Researcher: The target is a transcriptional repressor from a Spirochaetales bacterium, possibly a single domain of it: MTKARKAVLETVKVSPIPLSAGEIHKKIPLPMDLVTVYRALKYLEEQGLLESFSFTCTLKRTERYYYHRREPHAHFFHCEQCHTFVDLGKCQLGPQVARLEAQHGVRIATHTLYFTGICAECLRKAMTESPI

The starting minibinder is: GRTLIEFMRELARENPEARVFLEVVVIAPKPDAVRPSDFGPNATLEREFDPKTGLWRIVGRAEMTPADFLAWALGEN

Backbone model:
């Protein structure tokens, strides 16, 4: 694995939340251009070391976010107000997936789950800042 | 820490207007093997036949509340 690929992997691996390619590029301690970051991300995802999802915010801008692959895979909540991600821990959907597969005689190849809304912290801030 | 189900129960109480997006990719021998309702209220399906495998790739997409997600995830359709 090249120096660039290792640097991208380590940057994503230590992050507690998913990162976009631009965010990864800003965090990498090794000098490289954004094109090199994209190529490394493609390679690492093809190798099964990273996972990604596309997320469209309320402004209808779509961004791809990357995180280190986990078993079971991870799910994240996105706050529409502060734009942070919350790590929801281990996937607990295995039993429901298995039930659907058995019930219908099918295979579920993947499932993608993401959440958006206003986090409890942002709601508390709005309630404590008396509206006038 | 907190599990996905515990988080969703808290979210359902604190922000019932939160949005949950679910996408499930199903590989099936028939195009009608699943229905939109299998993935929640108002779910949509997109279907594509793969002639190489002879199987259908069915993508179910749903946007739901935390309460609707809990019902789906726990098998309470």
């Amino acid at each position: 694995m090249t120096k660039a690929r290792k640097a991208v992997l380590e940057t994503v691996k230590v992050s507690p939340i998913p990162l976009s390619a631009g965010e990864i590029h800003k965090k990498i301690p090794l000098p490289m251009d954004l094109v090199t970051v994209y190529r490394a991300l493609k390679y690492l995802e093809e190798q099964g070391l990273l996972e990604s999802f596309s997320f469209t915010c309320t402004l209808k801008r779509t961004e791809r976010y990357y995180y280190h692959r986990r078993e079971p895979h991870a799910h994240f909540f996105h706050c529409e107000q502060c734009h942070t991600f919350v790590d929801l821990g281990k996937c607990q959907l295995g039993p429901q997936v298995a039930r659907l597969e058995a019930q219908h005689g099918v295979r579920i190849a993947t499932h993608t789950l993401y959440f958006t809304g206003i986090c409890a912290e942002c709601l508390r801030k709005a309630m404590t800042e008396s509206p006038i | 820490g907190r599990t996905l189900i515990e988080f969703m129960r808290e979210l359902a109480r604190e922000n019932p207007e939160a949005r949950v997006f679910l996408e499930v990719v199903v590989i099936a021998p028939k195009p009608d093997a699943v229905r939109p309702s299998d993935f929640g209220p108002n779910a949509t399906l997109e279907r594509e036949f793969d002639p190489k495998t002879g199987l259908w790739r069915i993508v179910g997409r749903a946007e739901m509340t935390p309460a609707d997600f809990l019902a789906w995830a726990l098998g309470e359709n």

Modeller: Every structure and effect on binding described here comes from computation, not experiment.

Researcher: With the starting design as the template, is P29H/G75N harmful or helpful?

Modeller: Neither, according to the prediction. The template has no reliable placement on the target. In this candidate's loops, His29 makes no lasting contact and Asn75 only grazes target Arg99. Neither edit is kept.

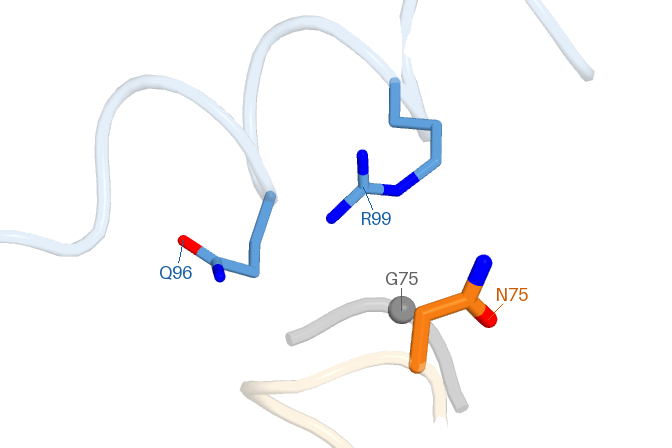
G75N is shown near target Gln96 and Arg99, with the old side chain gray, the new one orange and target residues blue. Throughout, dashed lines are the polar contacts of just the one model drawn; some don't hold up in repeat predictions, and the text doesn't count them.

Researcher: True or false: V20Y/V34L would outperform the template in binding.

Modeller: False, the two are predicted to tie, so the template stays. Valines in the binder's first strand and a loop become larger residues, but the docking remains uncertain.

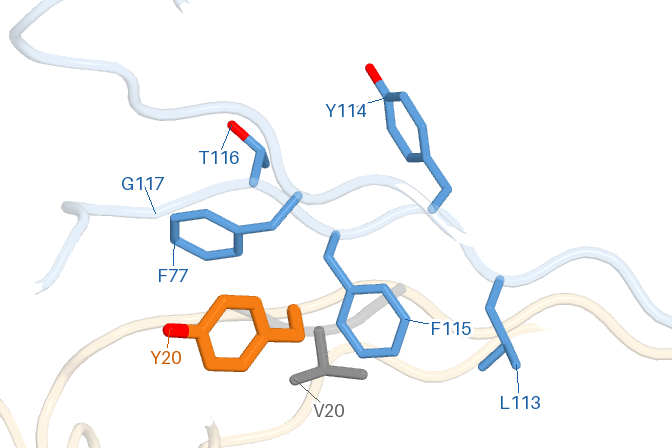
V20Y is shown with target Phe77 and Leu113 through Gly117.

Researcher: Is V25I predicted to strengthen or weaken binding?

Modeller: Neither; predicted binding stays about the same, and Val25 remains. Where the template has no dependable contacts, binder Ile25 forms backbone hydrogen bonds with target Ala109 and Thr110. Those bonds do not involve its extra carbon.

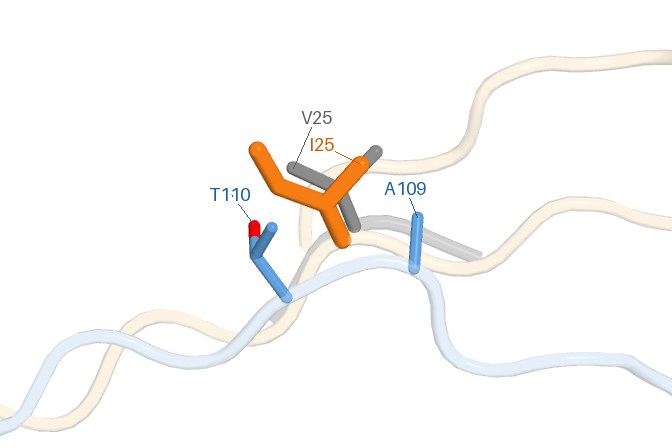
V25I is shown beside target Ala109 and Thr110.

Researcher: What does R19Y/V26R do to affinity?

Modeller: It reduces predicted affinity and is dropped. The binder's first strand loses a positive charge at one position and gains one at another. Neither design docks convincingly, so contacts cannot explain the decline.

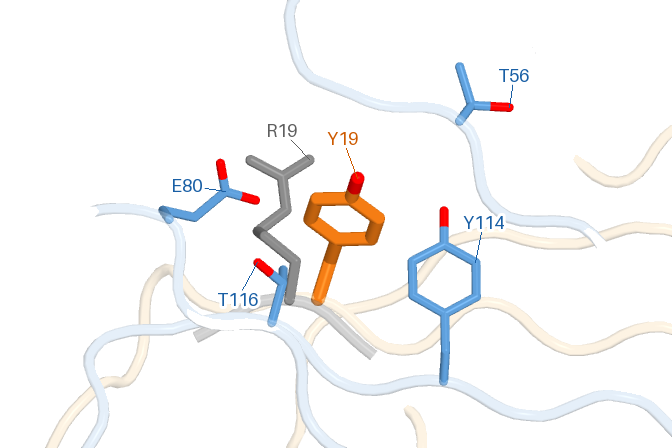
R19Y is shown with target Thr56, Glu80, Tyr114 and Thr116.

Researcher: Does V25H hurt binding?

Modeller: No, modelled binding is essentially unchanged, and the template stands. Like isoleucine, binder His25 pairs with the backbone of target Ala109 and Thr110. Such different side chains behaving alike suggests that neither adds much here.

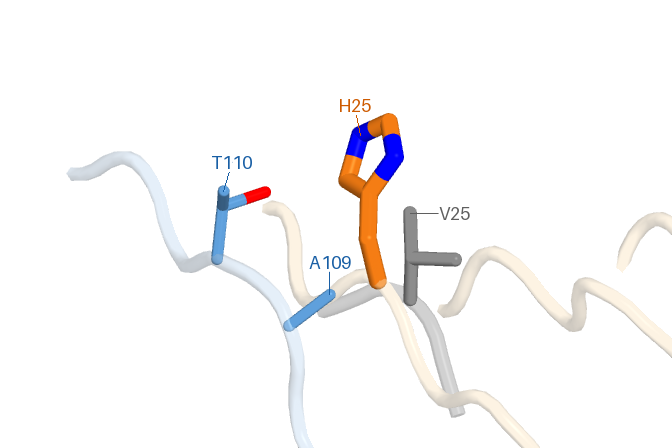
V25H is shown beside target Ala109 and Thr110.

Researcher: Is E23R/V25I harmful or helpful?

Modeller: Neither, as computed, so it is set aside. It reverses a charge on the binder's first strand and enlarges a nearby valine, with the placement unresolved before and after.

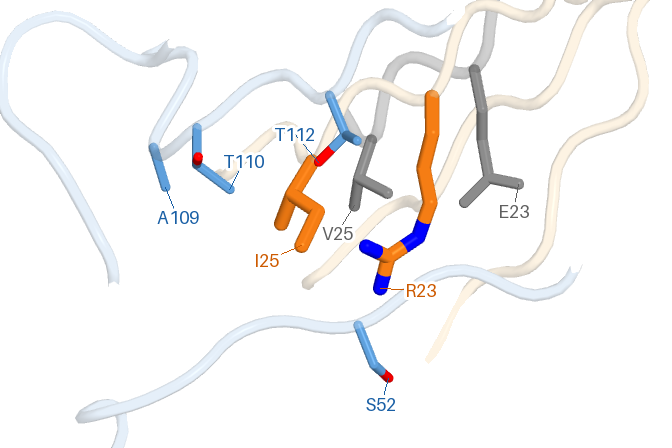
E23R/V25I is shown with target Ser52, Ala109, Thr110 and Thr112.

Researcher: True or false: T3V/A18H would bind better than the template.

Modeller: False, a tie is predicted, and neither edit is retained. One binder loop position loses a hydroxyl and another gains a ring, yet no trustworthy arrangement emerges.

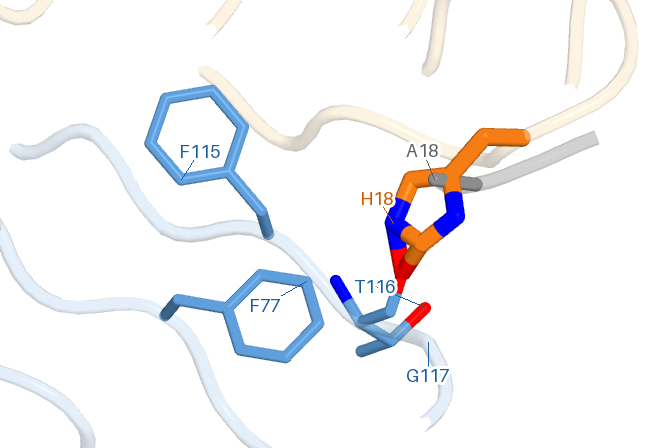
A18H is shown with target Phe77, Phe115, Thr116 and Gly117.

Researcher: Should V24W/V34S strengthen or weaken binding?

Modeller: It is predicted to weaken it, so both valines stay. The binder gains a bulky ring on its strand and a small polar residue in a loop. With both complexes uncertain, the cause is unclear.

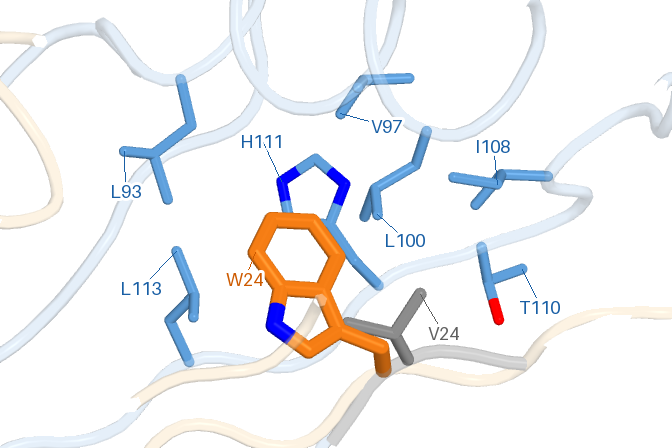
V24W is shown with target residues including Leu100, Ile108 and Leu113.

Researcher: What does F21H do to affinity?

Modeller: It leaves predicted affinity alone and is not adopted. The ring on the binder's strand becomes smaller and more polar without settling how the proteins meet.

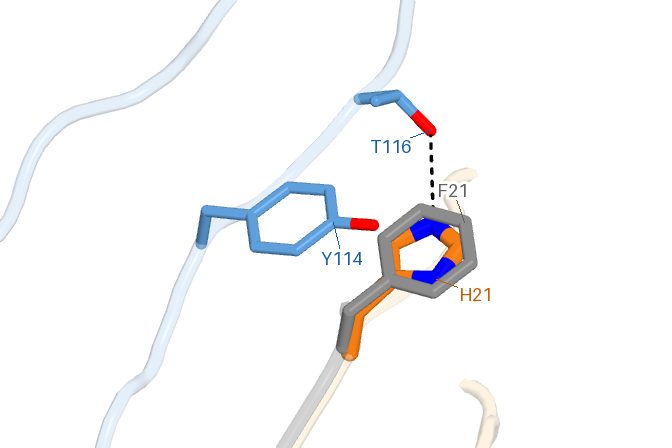
F21H is shown beside target Tyr114 and Thr116.

Researcher: Does N15W/W72V hurt binding?

Modeller: Yes, it hurts predicted binding and is discarded. A binder loop gains tryptophan while the second helix loses one, but there are no reliable contacts to compare.

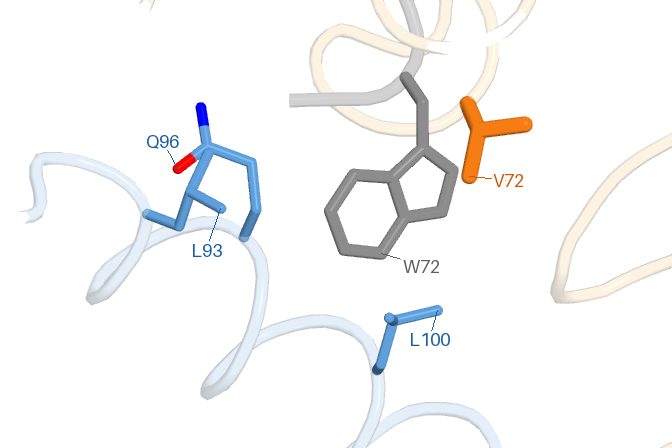
W72V is shown with target Leu93, Gln96 and Leu100.

Researcher: Is L4M harmful or helpful?

Modeller: Very helpful, the prediction says, and this candidate becomes the template. The previously unplaced binder now has a defined position. Met4, in its first helix, rests against target His75, Leu88, Gln92 and Leu93, and its backbone hydrogen-bonds to Leu88 and Gln92. Methionine is longer and more flexible than branched leucine, so it probably fits this partly hydrophobic patch while letting the backbone approach.

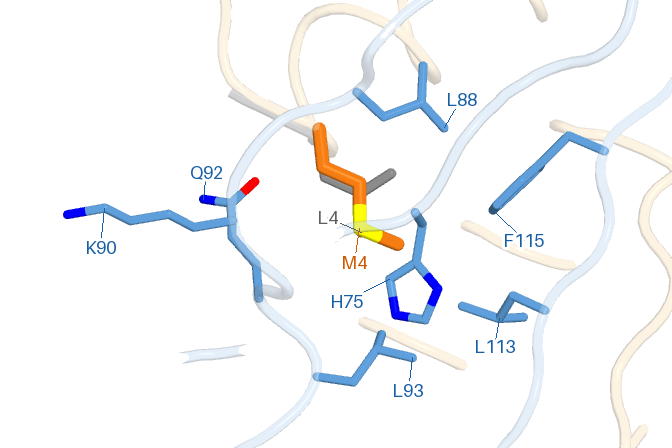
L4M is shown with target residues including His75, Leu88, Gln92 and Leu93.

Researcher: True or false: N15W/V24Q would outperform this new template.

Modeller: False, it is predicted to bind far worse and is rejected. Binder Asn15 hydrogen-bonds to the backbone of target Ile118 and touches Leu123; tryptophan merely leans on Ile118. Binder Val24 packs against target Ile108, whereas glutamine meets His111 instead. Binder Met4 also loses target Leu88. Giving up both a hydrogen bond and hydrophobic packing plausibly explains the fall, though the edits' shares cannot be separated.

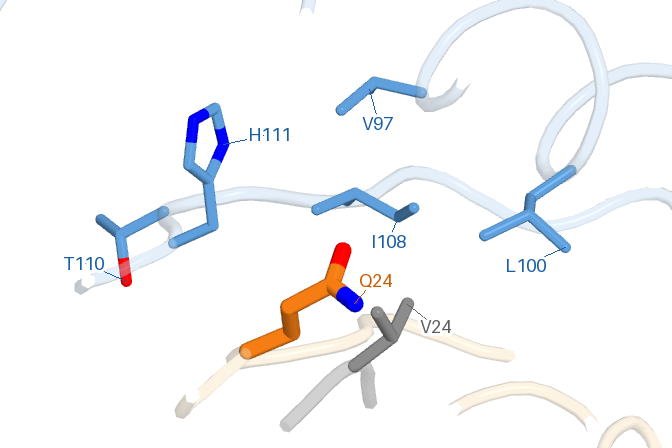
V24Q is shown with target residues including Ile108 and His111.

Researcher: Is F21H/W72F expected to strengthen or weaken binding?

Modeller: Neither; predicted binding holds level, so the template stays. Binder His21 keeps phenylalanine's backbone pairing with target Tyr114, adding a hydrogen bond to Thr116 and contact with Phe115. Binder Phe72 loses tryptophan's hold on target Leu93, Gln96 and Leu100, and binder Phe69 leaves target Phe115. Gains and losses may cancel.

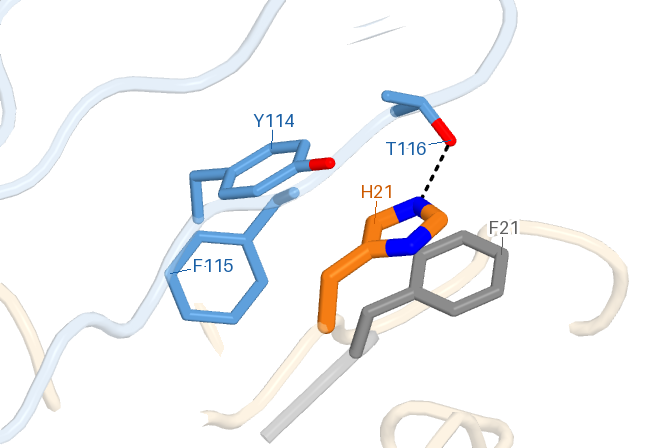
F21H is shown with target Tyr114, Phe115 and Thr116.

Researcher: What does A33G do to affinity?

Modeller: Computed affinity hardly moves, and alanine stays. Binder Ala33 makes a backbone hydrogen bond to target His104, while glycine only brushes His104 and Val106. That loop bond seems to contribute little.

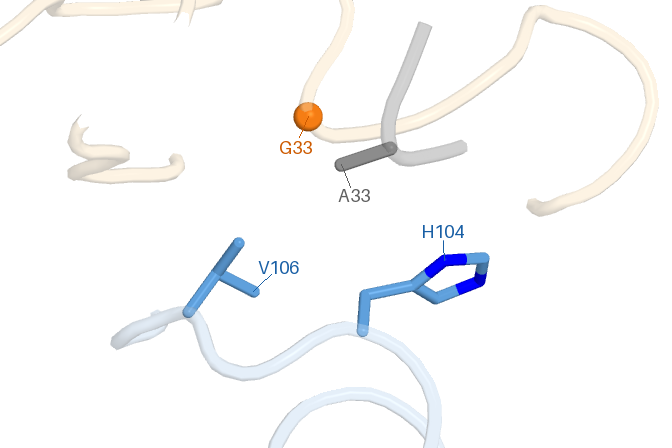
A33G is shown beside target His104 and Val106.

Researcher: Does N15Q/V25P hurt binding?

Modeller: No, it helps predicted binding, and both edits enter the template. Binder Gln15 preserves the hydrogen bond to target Ile118 and packs there instead of against Leu123. Binder Pro25, lacking a backbone amide hydrogen, gives up valine's bonds to target Ala109 and Thr110. Elsewhere, binder Met4 gains target Phe115 and binder Val26 gains target Ile108, while binder Ile27 stops packing against target Arg107. The new packing may outweigh the losses, but neither edit can be credited alone.

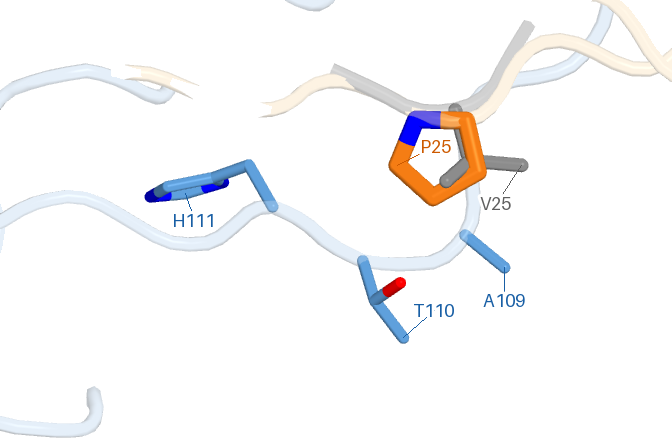
V25P is shown with target Ala109, Thr110 and His111.

Researcher: Is L22M/A33R harmful or helpful?

Modeller: Neither, as modelled, so the template is unchanged. Either residue at binder position 22 contacts target Leu113. Binder Arg33 adds hydrogen bonds to the backbone of target His104 and Gly105 and lies against Val106. Binder Ile27 regains target Arg107, but binder Met4 and Asp38 lose their packing against target Phe115 and His104, respectively, perhaps offsetting the additions.

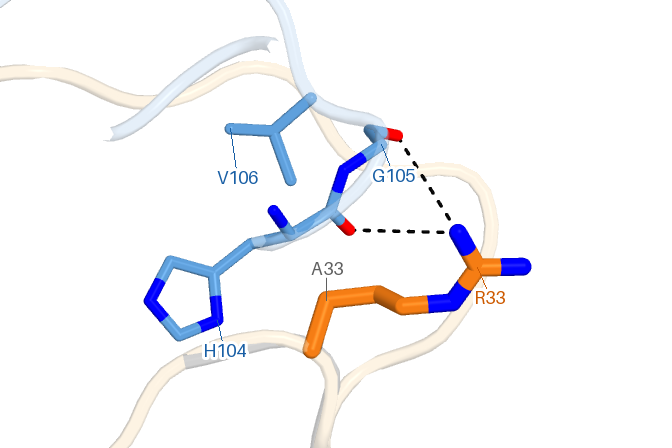
A33R is shown with target His104, Gly105 and Val106.

Researcher: True or false: M8I/F69A would outperform the template.

Modeller: True, it is predicted to bind better, and both edits are kept. In the binder's first helix, Ile8 contacts target Phe115 as methionine does. In the second, Ala69 gives up phenylalanine's packing against target Leu93 and Leu113 and scarcely reaches Phe115. Binder Phe7 and Leu11 now meet that target ring as Met4 leaves it, and binder Arg19 trades packing against target Thr116 for a backbone hydrogen bond. Removing bulk may let the first helix settle closer, although the edits are not assessed separately.

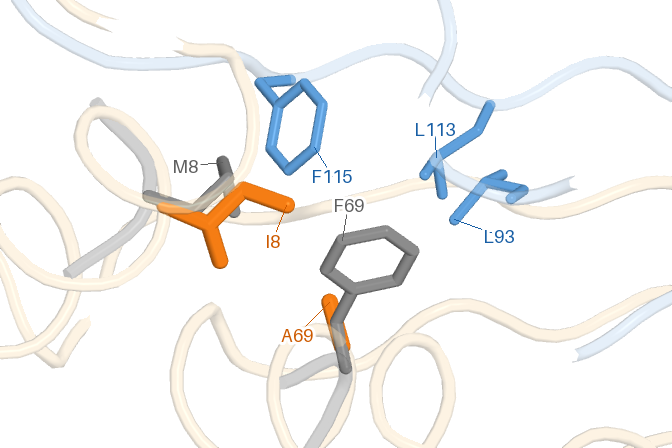
M8I/F69A is shown with target Leu93, Leu113 and Phe115.

Researcher: Which candidate ranks highest overall?

Modeller: The one carrying L4M/M8I/N15Q/V25P/F69A, which has a confidently modelled interface and far better predicted binding than the start: GRTMIEFIRELAREQPEARVFLEVPVIAPKPDAVRPSDFGPNATLEREFDPKTGLWRIVGRAEMTPADALAWALGEN

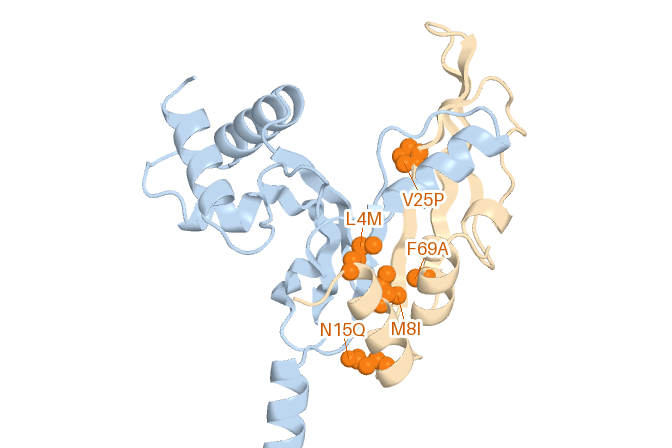
The whole complex is shown with the target pale blue, the binder pale orange and side chains that differ from the start as orange spheres.

Researcher: What does this target want from a binder?

Modeller: The predictions favor flexible, hydrophobic methionine over leucine at binder position 4, against target His75, Gln92 and Leu93. They also favor hydrophobic binder residues at 7, 8 and 11 around target Phe115, with Ile8 accompanied by a small residue at 69. An amide side chain at binder position 15 suits the backbone of target Ile118.

Along the binder's strand, Arg19, Phe21, Glu23 and Ile27 pair backbone to backbone with target Thr116, Tyr114, Thr112 and Arg107, respectively. Binder Arg19 also forms a salt bridge with target Glu80, while valines at 24 and 26 cover target Ile108. Binder Trp72 covers target Leu93 and Leu100, though phenylalanine is tolerated alongside F21H.

The combinations to avoid, on these predictions, are N15W/V24Q above all, then R19Y/V26R, V24W/V34S and N15W/W72V; each warning applies to the pair. Extra hydrogen bonds bring no predicted gain in the candidates that pay for them by losing packing at binder position 72, or at 4 and 38.